# A minibinder for a Chloroflexota transcriptional repressor

The target is a transcriptional repressor from unclassified Chloroflexota, or possibly one domain of it.

Target sequence: MPTYDNFISTLKLSGMRLTPQRIAICKYLSETSDHPTSAMIFEQIRAQYPSLSLMTVYNTLERLVNLGLVNSLGNAGDDNVHYDGNTSSHINLACISCHKIVDIDSPQILNLDQEVSDTSGFKLLGVRMMYYGLCPDCQKLTPNITH

Starting binder: MSEEERKRRNRELLSRFIATLRSLKGFRDNPELREEYEELLRKIKSARDNDDEDFSVEANVRGLIRMLKENGIPYSEEAMEELRRIAEEARRLQ

Folding the sequences together gives this model.
């Protein structure tokens, strides 16, 4: 609920008109643990809003990304951009076979950030950390990789 | 501005949107996006035919621009500039 309230208040301050369709997109992103593409969001919501266009979904996502409320993760090997409503530092893992993305929290991220800053001399403005591999289900299809 | 003049200007923007959409050969002729192209075209035509003010010209044009860039769909600079003009003119009508 706090993420949704933050989405709505920030969008109102940005001057974006909040239609029921856009509110539904924001609510879905605030509640999902999935990492949906624009098409997945559209399919999830279109039955409730027959006038919703895929273009409206793209526009809403662009606004959310530009405001820092959603991260664009790039693709998961499927040539589609995936989106993450959790903007706190965490690790994304992409399965290169089924393209599922999962999250792992690790306090080690804070230590790595400090080491990178100390070693490089850069002032870090953010981090995106993506691991690529095979999920447990896809490992069953290719059993030789895990060892 | 009168309500009739606002509707007339909105219909003109929707007609320009249709013309520009049809000039986007990369989108129009992409077999993987055929249904998306045809659905958008139908929605624009329906909005024009019915004076549907719930169809946001600005949002749909800006969404199209984002979709073209995100998916690497080729477009002419003339078409992109016309899309930008349509979006800005639509914003001013709101």

All structures and outcomes here are computed, not measured, with each effect judged by comparing predicted interfaces.

## The binder's helices 3 and 4

Trial 1 makes the swap N60V in helix 4. The starting binder has no reliable placement on the target, so neither Asn60 nor any other residue has known contacts. The swap is computed to be unfavorable. The placement stays uncertain, and the start remains the best design so far.

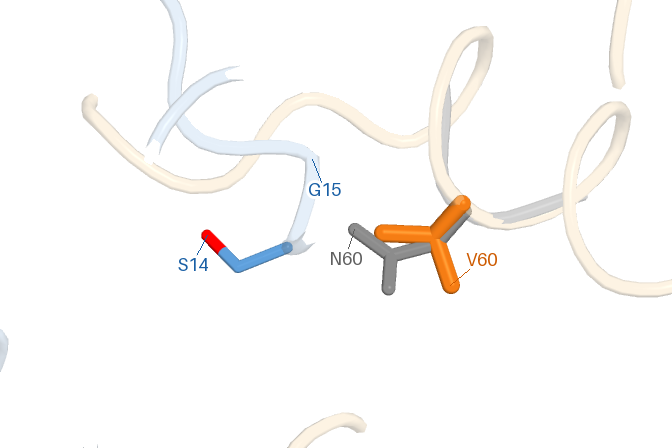
N60V near target Ser14 and Gly15, with the old binder overlaid on the new pose; the old side chain is gray, the new one orange and target residues blue. Throughout, dashed lines are the polar contacts of just the one model drawn; the discussion ignores those that don't recur across predictions.

Trial 2, G63Y, puts an aromatic ring in helix 4 where glycine has no side chain. The modelled interface deteriorates, and no dependable pose emerges to show why.

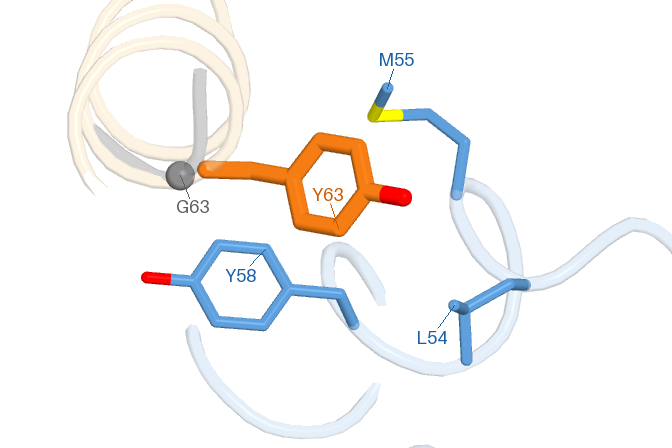
G63Y with target Leu54, Met55 and Tyr58, the old binder overlaid on the new pose.

Trial 3, E36G + E39K + G63D, removes two acids from helix 3 and adds one to helix 4. The combination is predicted to diminish binding. With the binder still unplaced, no single swap can be blamed.

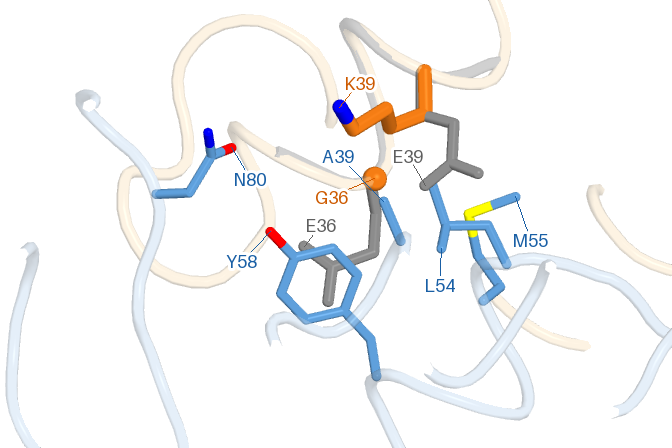
E36G and E39K with target Ala39, Leu54, Met55, Tyr58 and Asn80, the old binder overlaid on the new pose.

Trial 4, E70A, trims a helix 4 glutamate to a methyl group. This variant is inferior by the score, and its position is too uncertain to reveal a cause.

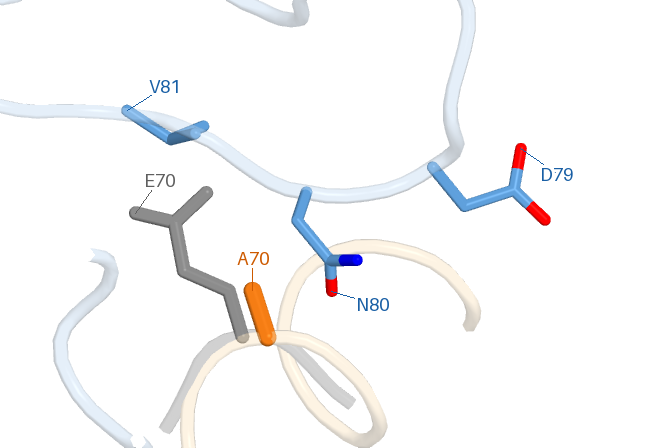
E70A with target Asp79, Asn80 and Val81, the old binder overlaid on the new pose.

Trial 5, G63R, tries a long, positive side chain in place of the glycine. It is expected to reduce affinity, again without a credible pose.

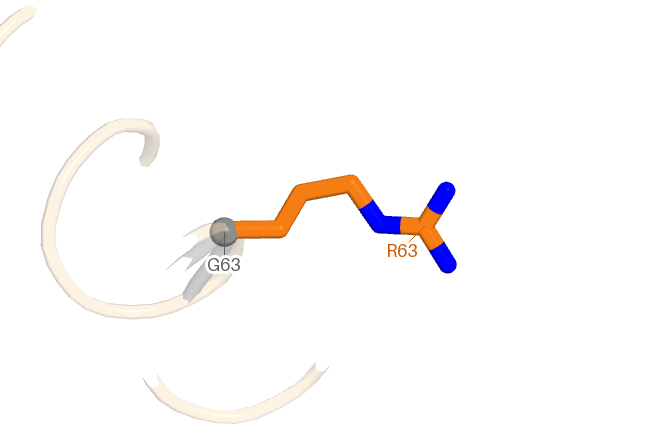
G63R, the old binder overlaid on the new pose, with no target residue near enough to draw.

Trial 6, R66K, keeps a positive charge in helix 4 but exchanges guanidinium for an amine. The change is computed to be unfavorable, and there are no trustworthy contacts to explain it.

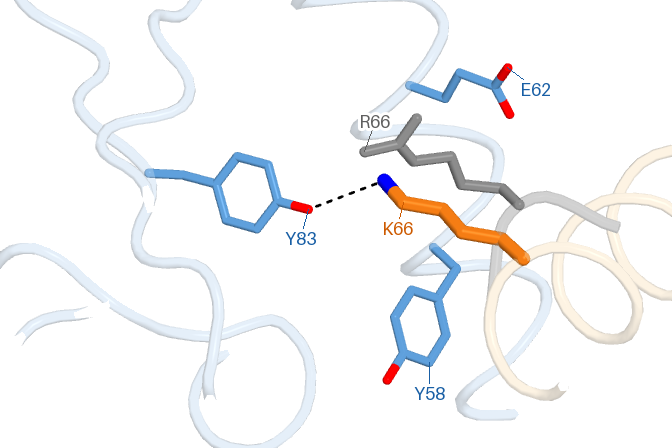
R66K with target Tyr58, Glu62 and Tyr83.

## Binder positions 71 and 35

Trial 7, N71F, is also made on the starting binder, replacing a small polar residue of helix 4 with an aromatic one. The modelled interface improves. The binder now takes a defined pose, with Phe71 resting against target Leu54 and Tyr58. The larger side chain probably reaches a patch that asparagine serves poorly. N71F is carried forward.

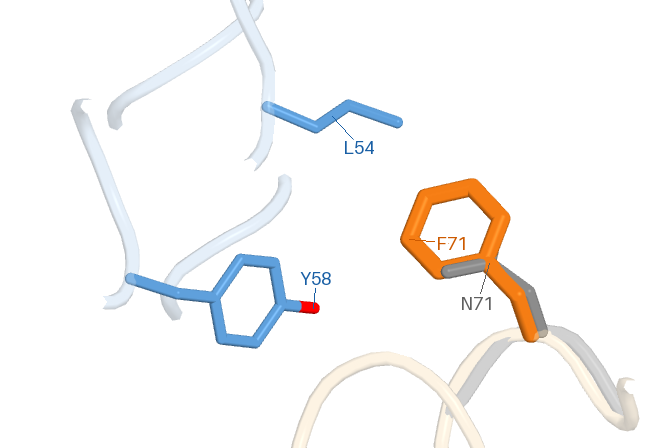
N71F with target Leu54 and Tyr58, the old binder overlaid on the new pose.

Trial 8, E35R, reverses the charge of a helix 3 residue that has no consistent contact with the target. The swap is predicted to boost binding greatly. Arg35 donates a hydrogen bond to the backbone of target Ser51, which glutamate's carboxylate cannot do. That bond may help, as may the change in charge itself. The best design so far now carries E35R + N71F.

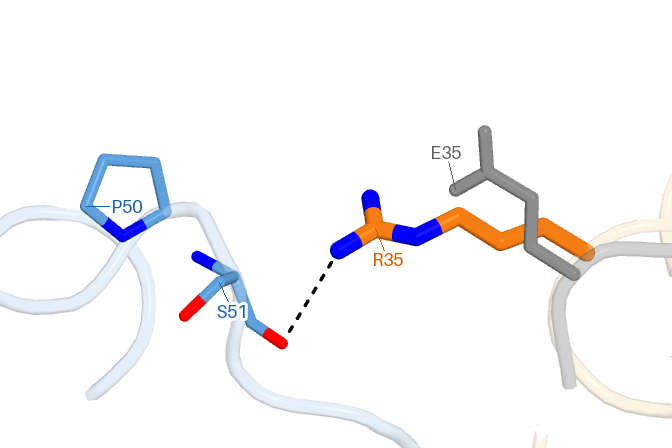
E35R with target Pro50 and Ser51.

## The binder's loops

Trial 9, S76T, adds a methyl group to a loop serine that makes no lasting target contact. The score is essentially unchanged. Threonine does not engage the target either, which likely explains the indifference, and Ser76 stays.

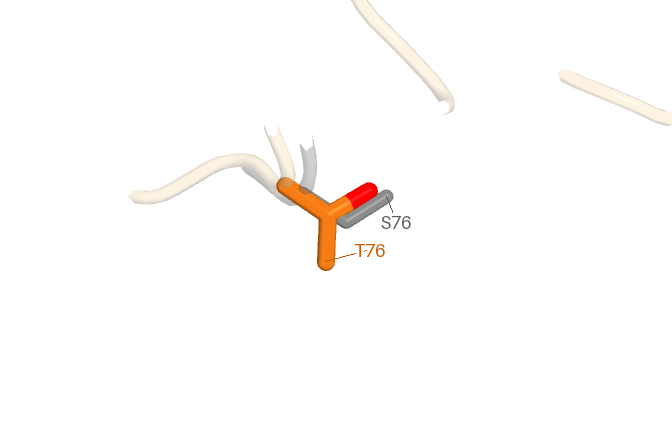
S76T, with no target residue near enough to draw.

Trial 10 is R35V + D54E + S56D. Binder Arg35 bonds to target Ser51, and binder Ser56 lies against target Arg63. Binder Asp54 forms salt bridges with target Arg17, Arg22 and Arg63, packs against Arg17, and makes backbone-mediated hydrogen bonds with Arg17 and Arg63.

Together the swaps are expected to reduce affinity, and they are dropped. Val35 loses the Ser51 bond. Glu54 keeps only the packing and backbone bond with target Arg17, and binder Asp52 also loses its salt bridge to that arginine. Asp56 does gain a bridge to target Arg63. Glutamate's extra methylene may push its charge out of the arginine cluster, though the three swaps cannot be judged separately.

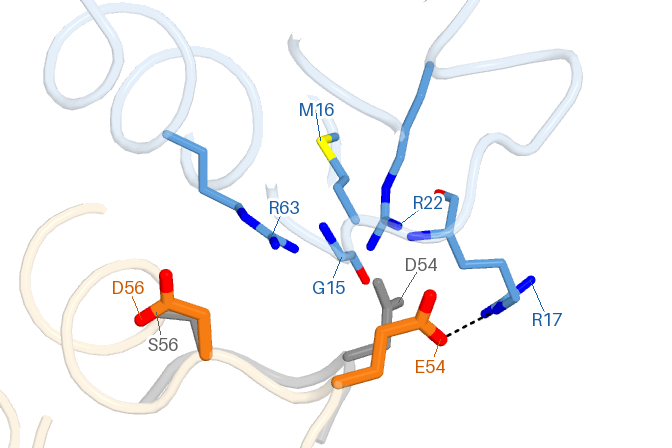
D54E and S56D with target Gly15, Met16, Arg17, Arg22 and Arg63.

## Opposite target Leu54 and Met55

Trial 11, M67F, changes a helix 4 methionine that nestles against target Leu54, Met55 and Tyr58. The modelled interface deteriorates sharply, and the binder loses its defined pose. A flexible methionine can presumably fit among these three residues where a rigid ring cannot. Met67 stays.

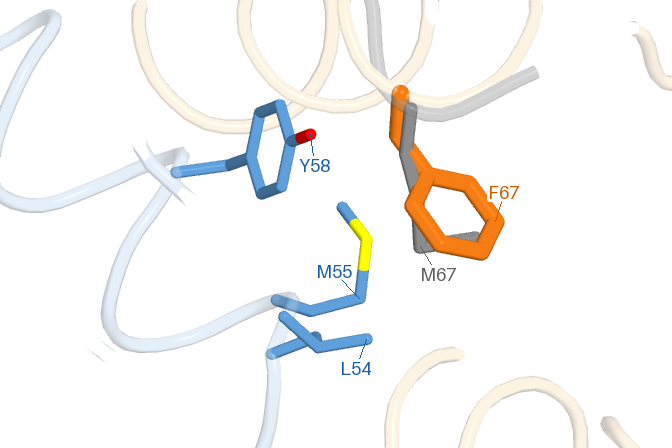
M67F with target Leu54, Met55 and Tyr58.

Trial 12 is E39L + L40Y + L64I. Binder Glu39 has no regular partner on the target, while Leu40 in helix 3 and Leu64 in helix 4 both touch target Met55. The variant is far inferior by the score and is set aside. No reliable pose remains. A bulky tyrosine or a β-branched isoleucine could spoil the fit around Met55, but neither is tested alone.

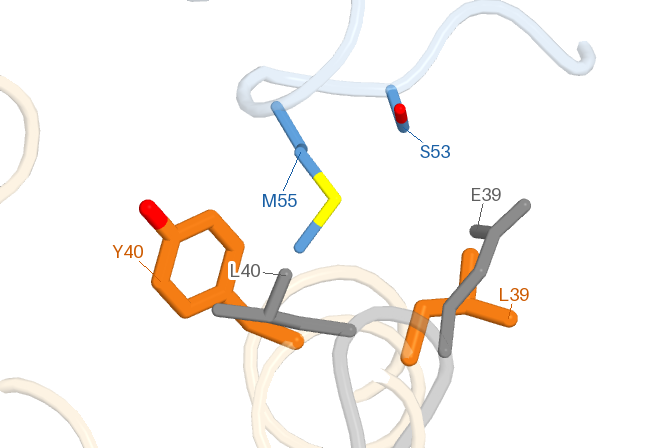
E39L and L40Y with target Ser53 and Met55.

Trial 13, G63L, returns to the helix 4 glycine, which now just grazes target Met55, Tyr58 and Glu62. Leucine is predicted to diminish binding severely, and the placement becomes uncertain. The binder's helix probably passes too close to the target to admit a large side chain. That would also fit the earlier tyrosine, aspartate and arginine variants, although they had no defined pose. Gly63 is retained.

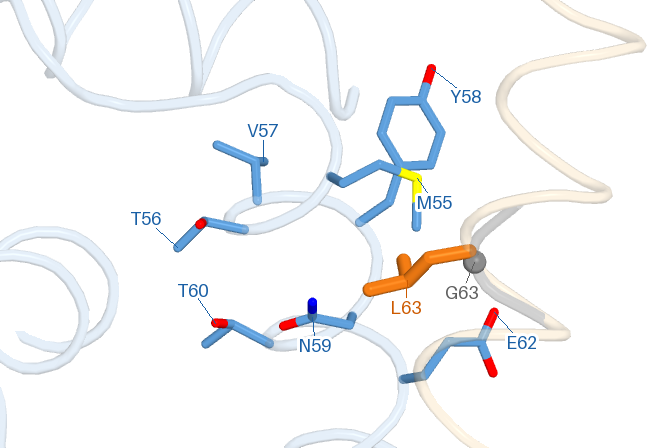
G63L with target Met55, Thr56, Val57, Tyr58, Asn59, Thr60 and Glu62, the variant overlaid on the earlier design's pose.

Trial 14, E36L, replaces a helix 3 glutamate that lies against target Ser53 and Leu54 and hydrogen-bonds to the Leu54 backbone. The swap is computed to be strongly unfavorable, leaving no dependable pose. Leucine offers packing but cannot accept a hydrogen bond from a backbone amide, so the carboxylate is probably an anchor. Glu36 is kept.

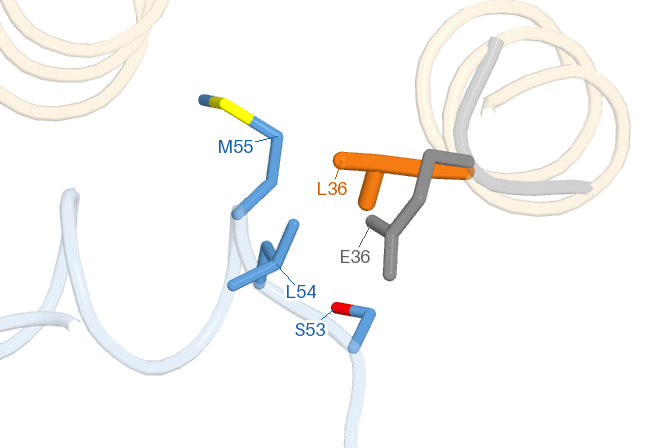
E36L with target Ser53, Leu54 and Met55, the variant overlaid on the earlier design's pose.

## The edges of the interface

Trial 15 is R35K + E58Q + F71Q. Binder Arg35 bonds to the target Ser51 backbone, binder Glu58 only brushes target Asn66, and Phe71 rests on target Leu54 and Tyr58. The set is expected to enhance affinity, and all three swaps are kept.

Lys35 and Gln58 make no persistent target contacts. Gln71 hydrogen-bonds to target Tyr58, and a salt bridge appears between binder Arg62 and target Glu62. These new polar links may outweigh the lost contacts, but no one swap can take the credit. The Ser51 bond is evidently dispensable in this combination.

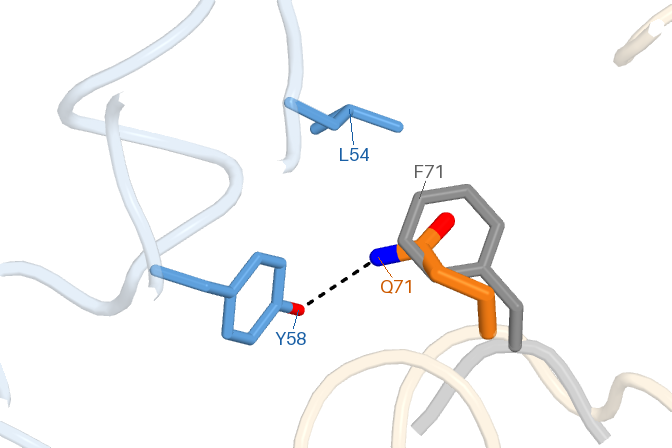
F71Q with target Leu54 and Tyr58.

## What the target wants from a binder

The best design overall comes from trial 15. It differs from the start by E35K + E58Q + N71Q, is far superior to it by the score, and has a confidently predicted interface.

Final binder: MSEEERKRRNRELLSRFIATLRSLKGFRDNPELRKEYEELLRKIKSARDNDDEDFSVQANVRGLIRMLKEQGIPYSEEAMEELRRIAEEARRLQ

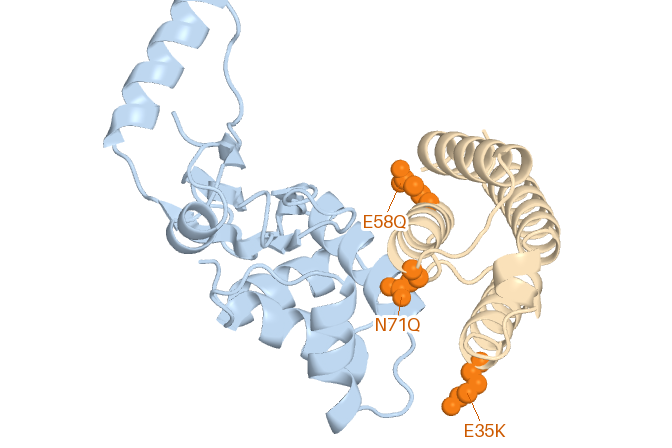
The final complex, with the target pale blue, the binder pale orange and side chains that differ from the start as orange spheres.

The predictions favor a close-fitting aliphatic center. Binder Met67 covers target Leu54, Met55 and Tyr58, while Leu40 and Leu64 add packing on Met55. Glycine at binder position 63 appears to allow the close approach, and binder Glu36 holds the target backbone at Leu54 and Met55.

Around this center, the modelled interface relies on matched polar groups. Binder Asp54 engages target Arg17, Arg22 and Arg63, supported by Asp52 at Arg17. Binder Arg62 and Arg66 pair with target Glu62, and binder Lys43 and Asn60 hydrogen-bond to target Thr56 and Asn59, respectively. Binder Glu70 bonds to target Tyr58 and the Val81 backbone. Position 71 is favored with a side chain that reaches Tyr58, whether phenylalanine or glutamine, and position 35 with a basic residue.

The predictions argue against a ring at binder position 67, bulk at 63 and a hydrophobic replacement for Glu36. Less certainly, because those swaps came in groups, they also discourage lengthening Asp54 or reshaping Leu40 and Leu64.